Client: How does a small protein grip an exposed beta strand, where backbone groups need hydrogen-bond partners and acidic side chains lie between greasy ones? That is the problem at this site on an acyl-CoA thioesterase from Halobacteriaceae.

The target sequence is: MFEYTRTVAVRYQDFDTVGVANNATFATLVEEGRRYYLEDHLGISLDDSRVVLAHLEFDFERPVTEPTSVEVAVRAEDVGSSSFTLAYEVTQHGERIATAQSTQVAVDDAGRPRDLPESWRDALA

The starting minibinder, 63 residues long, is: PSRREREVLRTLRRVMRKGGQSEAAYEEKAARVREAFATGEEDVLVFEFIAANGHTKMIILNL

Predicted starting complex, target first:
Amino acid sequence: MFEYTRTVAVRYQDFDTVGVANNATFATLVEEGRRYYLEDHLGISLDDSRVVLAHLEFDFERPVTEPTSVEVAVRAEDVGSSSFTLAYEVTQHGERIATAQSTQVAVDDAGRPRDLPESWRDALA
Amino acid sequence: PSRREREVLRTLRRVMRKGGQSEAAYEEKAARVREAFATGEEDVLVFEFIAANGHTKMIILNL
């Protein structure tokens, strides 16, 4: 169940000549939803924290054909010792457009995995 | 192979299997992953494929 959702704008420049938003645009939309979720909802500052994105995967179900907005829902799924997984659902007009999943890893100054701060664990729980 | 390379290959296999892809299809992409680690010239790999359910799947891997 998704309890956090953010409206994200889709612009004309995000569409190809066939009138369908390209797959790279979806990565941008999900990343905006991710930033809002972590920073606004959970209070986790990505600018002040060393977090790397290990992977991002998408399942594209329907094209976005209207240059208005989509809803990006975000939730935490798995919280490990140094990593956490976010799940995403992109909808437009109540229809599911795409789903996504990403894994983030907290790292130290040398880029090595480190334990998640306790405040993050509490926020992601 | 390094720990990171094994993690990347595991993630790739999981996503492709979930998408109904054959072992041969996985091995083809896995070879590209192994080459990227061997050369050290690429920081990111992007794969796209049509899954068994007809949906396009994309995976972005930071190496």

Consultant: The binder lays its second strand along the target strand, pairing with the backbone of target Ala54, Leu56, Phe58 and Phe60. Its first helix reaches target His55 and Glu57, and its first strand meets target Asn23. All structures and outcomes here are computed predictions, not experimental measurements. Each trial edits the best design so far, the baseline.

Client: What happens with binder Ile60 to Glu, in the second strand?

Consultant: It scores below the baseline, so Ile60 stays. The backbone hydrogen bond with target Leu56 survives, but the packing against that leucine disappears. A carboxylate is probably a poor neighbor for this nonpolar patch.

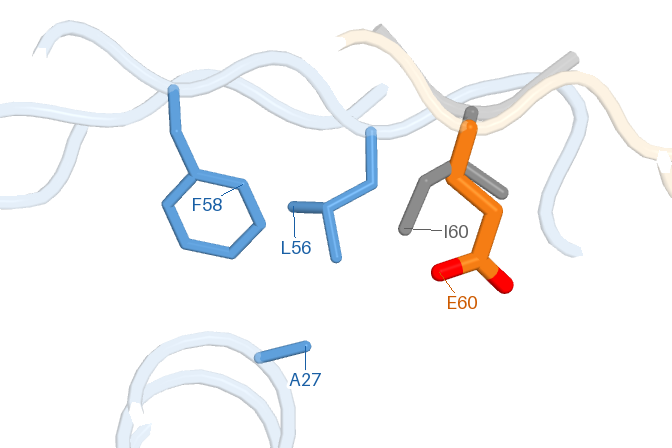
Binder Ile60 to Glu near target Ala27, Leu56 and Phe58, with the old side chain gray, the new one orange and target residues blue. In every panel, a dashed line is a polar contact in that particular model; a bond that most other predictions lack is treated as absent in the text.

Client: And Lys57 to Arg, on the same binder strand?

Consultant: That is a predicted gain, and Arg57 joins the baseline. Lysine lies against target Asp59 and forms a salt bridge with it. Arginine does both and also bridges to target Glu57. Its broad guanidinium group may help here by spanning the two acids.

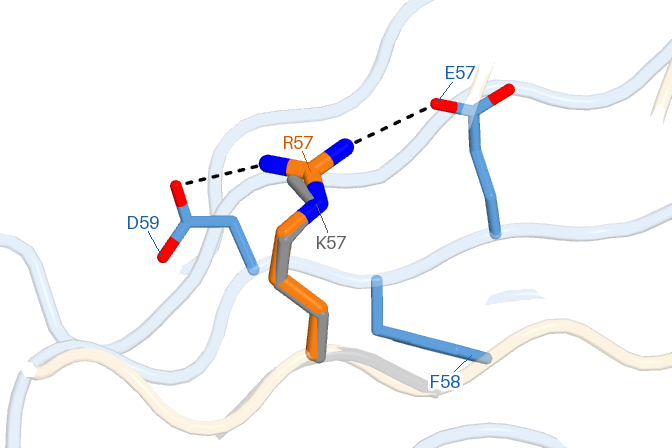
Binder Lys57 to Arg, with target Glu57, Phe58 and Asp59.

Client: What about binder His55 to Phe, earlier in that strand?

Consultant: The predicted loss is large, and histidine remains. Phenylalanine still rests against target Phe60 and Glu61, but gives up the hydrogen bond and packing with target Asp59. That acid seems to want a polar partner, which a hydrocarbon ring cannot supply.

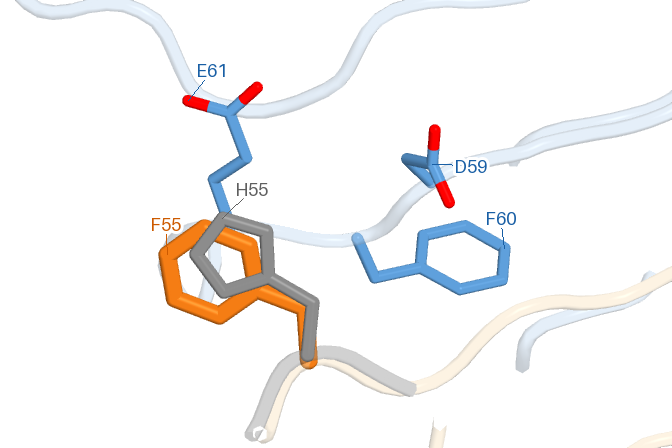
Binder His55 to Phe beside target Asp59, Phe60 and Glu61.

Client: Near the binder's C terminus, how does Asn62 to Tyr fare?

Consultant: It is computed to be favorable and is carried forward. Asparagine's hydrogen bond to the backbone of target Leu53 goes, while the backbone pairing with target Ala54 holds. Tyrosine lies across target Leu53, Ala54 and His55, and that broader contact plausibly outweighs the lost bond.

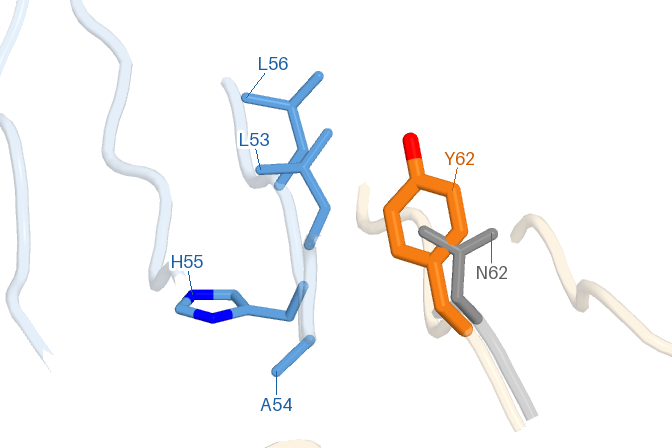
Binder Asn62 to Tyr, with target Leu53, Ala54 and His55.

Client: Suppose binder Met58, midway along the pairing strand, goes to Asn?

Consultant: The design scores far below the baseline, so Met58 is kept. Both residues touch target Asn23, Phe58 and Phe60 and keep the backbone pairing, so the contacts alone don't explain it. One possibility is that an amide pays a price for shedding water beside aromatic rings, whereas methionine suits them.

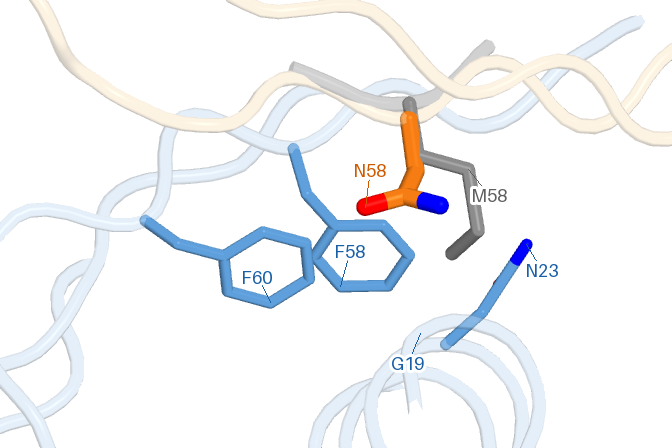
Binder Met58 to Asn among target Asn23, Phe58 and Phe60.

Client: What of Val15 to Phe in the binder's first helix, together with Leu61 to Phe in its second strand?

Consultant: The pair scores above the baseline, and both edits are adopted. Binder Phe15 leans on target Glu57 as valine did, and Phe61 sits against target His55, which leucine only grazed. Elsewhere, binder Arg14 loses its hydrogen bond to that histidine, and binder Lys18 and Arg57 lose salt bridges to target Glu57. Aromatic packing may compensate, though neither edit can be credited alone.

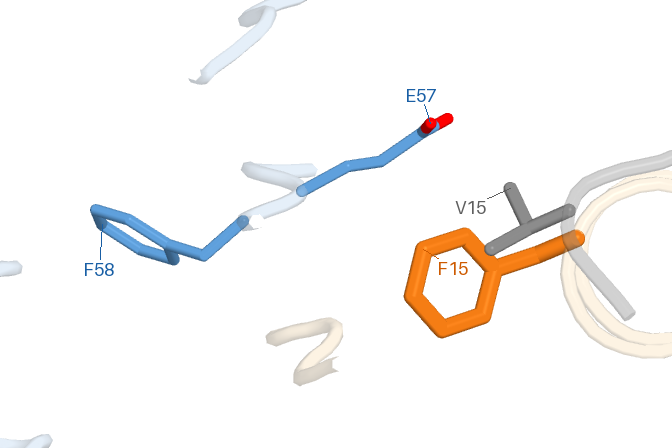
Binder Val15 to Phe, with target Glu57 and Phe58.

Client: Within that helix, what do Arg14 to Tyr and Phe15 to Tyr do together?

Consultant: They bring a predicted loss, and neither is kept. Binder Tyr15 stays against target Glu57 and adds a hydrogen bond to target Gln101, while binder Arg57 regains its bridge to Glu57. However, Tyr14 has no lasting target contact in place of arginine's salt bridge with Glu57, which may be the greater cost.

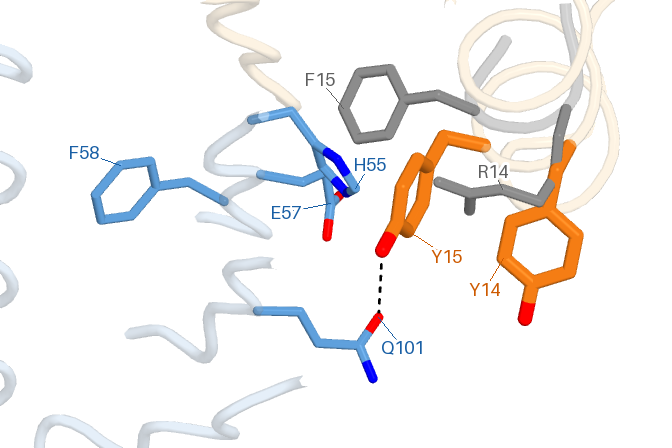
Binder Arg14 to Tyr and Phe15 to Tyr, with target His55, Glu57 and Gln101.

Client: How about binder Phe15 to Leu with Ile60 to Tyr?

Consultant: This is computed to be strongly unfavorable, and the baseline stands. Both positions keep their contacts, and Tyr60 also reaches target Phe58. Nearby contacts shift, though: binder Arg14 and Ile59 let go of target Glu57, and binder Arg57 switches its bridge from target Asp59 to Glu57. The bulkier tyrosine might disturb the fit, but the trial doesn't separate the edits.

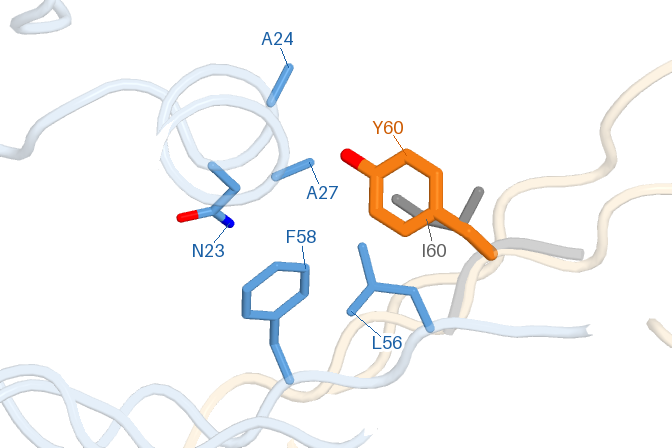
Binder Ile60 to Tyr near target Asn23, Ala27, Leu56 and Phe58.

Client: And Glu48 to Val in the binder's first strand, plus Phe61 to Tyr?

Consultant: That combination scores below the baseline and is dropped. Glutamate hydrogen-bonds to target Asn23, which valine hardly reaches, while either ring at binder position 61 meets target His55. The missing bond is the visible suspect, although the added hydroxyl could also matter.

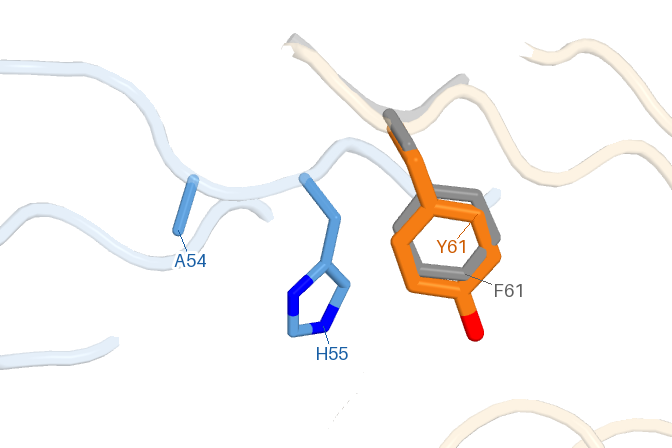
Binder Phe61 to Tyr beside target Ala54 and His55.

Client: What comes of binder Phe15 to Leu with Arg57 to Ile?

Consultant: A large predicted loss, so both are set aside. Leucine still touches target Glu57 and isoleucine touches target Asp59, but the salt bridge to Asp59 is gone. Binder Arg14 and Ile59 again lose their contacts with Glu57. Both trials containing Leu15 share that pattern, which casts suspicion on it without isolating it.

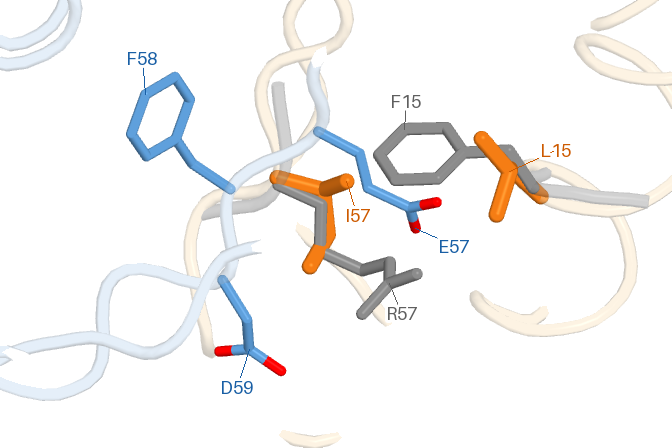
Binder Arg57 to Ile and Phe15 to Leu, with target Glu57, Phe58 and Asp59.

Client: Where do binder Arg14 to His and Tyr62 to Asp land?

Consultant: They score far below the baseline, which is retained. His14 makes no stable contact to replace the salt bridge with target Glu57. In the baseline, Tyr62 covers target Leu53 and His55, pairs with the Ala54 backbone and hydrogen-bonds to target Glu31; aspartate only brushes Leu53 and Ala54. Its charge may also sit badly near Glu31, though either edit could contribute.

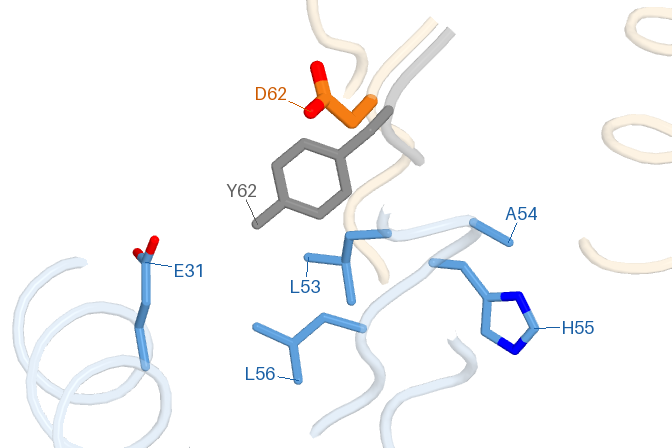
Binder Tyr62 to Asp, with target Glu31, Leu53, Ala54 and His55.

Client: What does binder Phe15 to Arg do on its own?

Consultant: It is computed to be unfavorable, so Phe15 stays. Arg15 keeps the packing against target Glu57, adds a salt bridge to it and hydrogen-bonds to target Gln101. Binder Arg57 also moves its bridge from target Asp59 to Glu57. Meanwhile binder Arg14 loses its own bridge, and Thr11 comes off target His55. The arginines may be competing for one acid, displacing existing contacts.

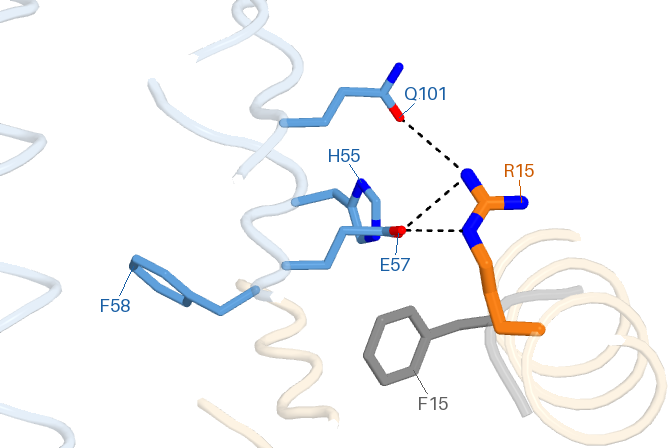
Binder Phe15 to Arg near target His55, Glu57 and Gln101.

Client: What if binder Glu48 goes to Phe and Phe61 to Glu?

Consultant: The result is a large predicted loss, and neither is adopted. Phe48 gives up the bond to target Asn23 and finds no consistent partner. The new binder Glu61 touches and hydrogen-bonds to target His55, but binder Thr11 and Tyr62 stop packing against that histidine. The new bond apparently cannot repay the combined losses.

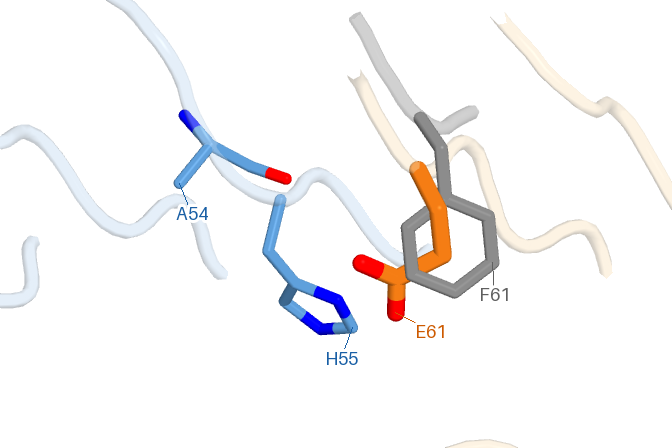
Binder Phe61 to Glu, with target Ala54 and His55.

Client: At opposite ends of the binder's pairing strand, how do His55 to Ser and Tyr62 to Ile fare?

Consultant: Together they score below the baseline and are discarded. Serine preserves the hydrogen bond to target Asp59 but lacks histidine's packing across target Asp59, Phe60 and Glu61. Isoleucine contacts target Leu53 and Ala54 and keeps the backbone pairing, yet misses target His55 and Glu31. The smaller side chains probably cover too little surface, in unknown shares.

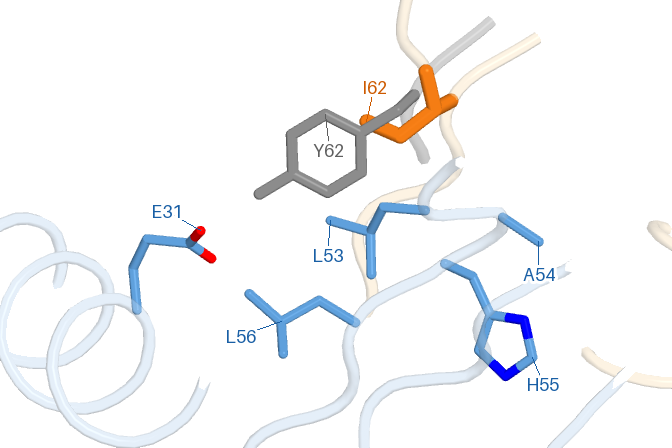
Binder Tyr62 to Ile beside target Glu31, Leu53, Ala54 and His55.

Client: And binder Ile59 to Val, in the middle of that strand?

Consultant: It scores about level with the baseline, which keeps Ile59. Both branched side chains rest on target Glu57, so isoleucine's extra carbon seems to add little.

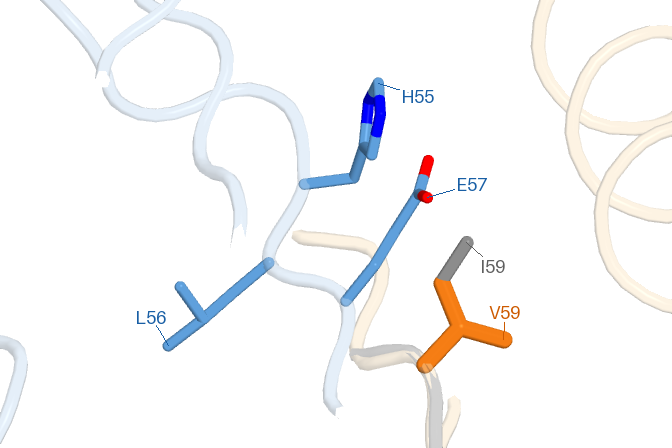
Binder Ile59 to Val, with target His55, Leu56 and Glu57.

Client: What about binder Arg57 to Met?

Consultant: The prediction is essentially unchanged, and Arg57 remains. Methionine packs against target Asp59 without the salt bridge. In this baseline, where arginine no longer bridges to target Glu57, a long flexible side chain may matter more than its charge.

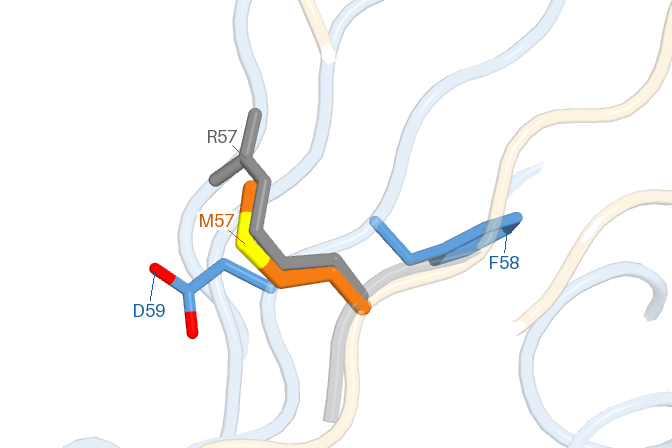
Binder Arg57 to Met beside target Phe58 and Asp59.

Client: Which design is best overall?

Consultant: The one carrying Val15 to Phe, Lys57 to Arg, Leu61 to Phe and Asn62 to Tyr. It scores far above the start, and its interface is predicted with confidence.

Its sequence is: PSRREREVLRTLRRFMRKGGQSEAAYEEKAARVREAFATGEEDVLVFEFIAANGHTRMIIFYL

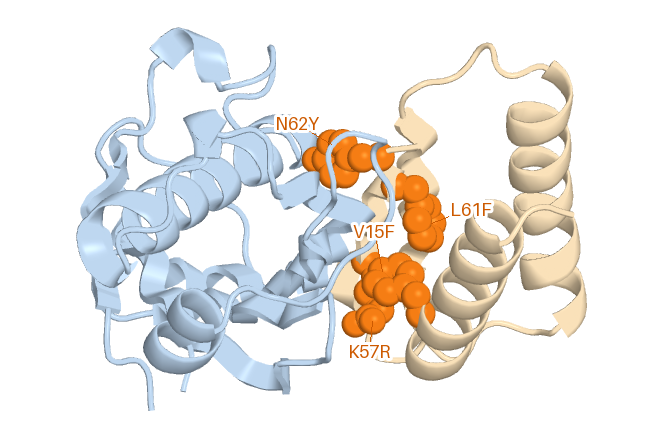
The whole final complex, with the target pale blue, the binder pale orange and side chains that differ from the start as orange spheres.

Client: So what does this target want from a binder?

Consultant: The predictions favor a strand paired through the backbone at binder positions 56, 58, 60 and 62, with nonpolar Met58 and Ile60 against target Phe60, Phe58 and Leu56. At either end they favor rings that both pack and hydrogen-bond: binder His55 at target Asp59, and Tyr62 at target Leu53, His55 and Glu31. Binder Phe15 and Phe61 are favored as a pair, covering target Glu57 and His55. Binder position 57 accepts Arg or Met, and 59 accepts Ile or Val. Binder Arg14 and Glu48 look worth keeping as partners for target Glu57 and Asn23, though that evidence comes only from combined edits.

The predictions argue against putting Asn at binder position 58 or Glu at 60, removing the hydrogen-bonding group at 55, or crowding target Glu57 with another arginine from position 15. Shrinking Tyr62 also looks risky. A new polar contact is not expected to help when it costs the packing and salt bridges around it.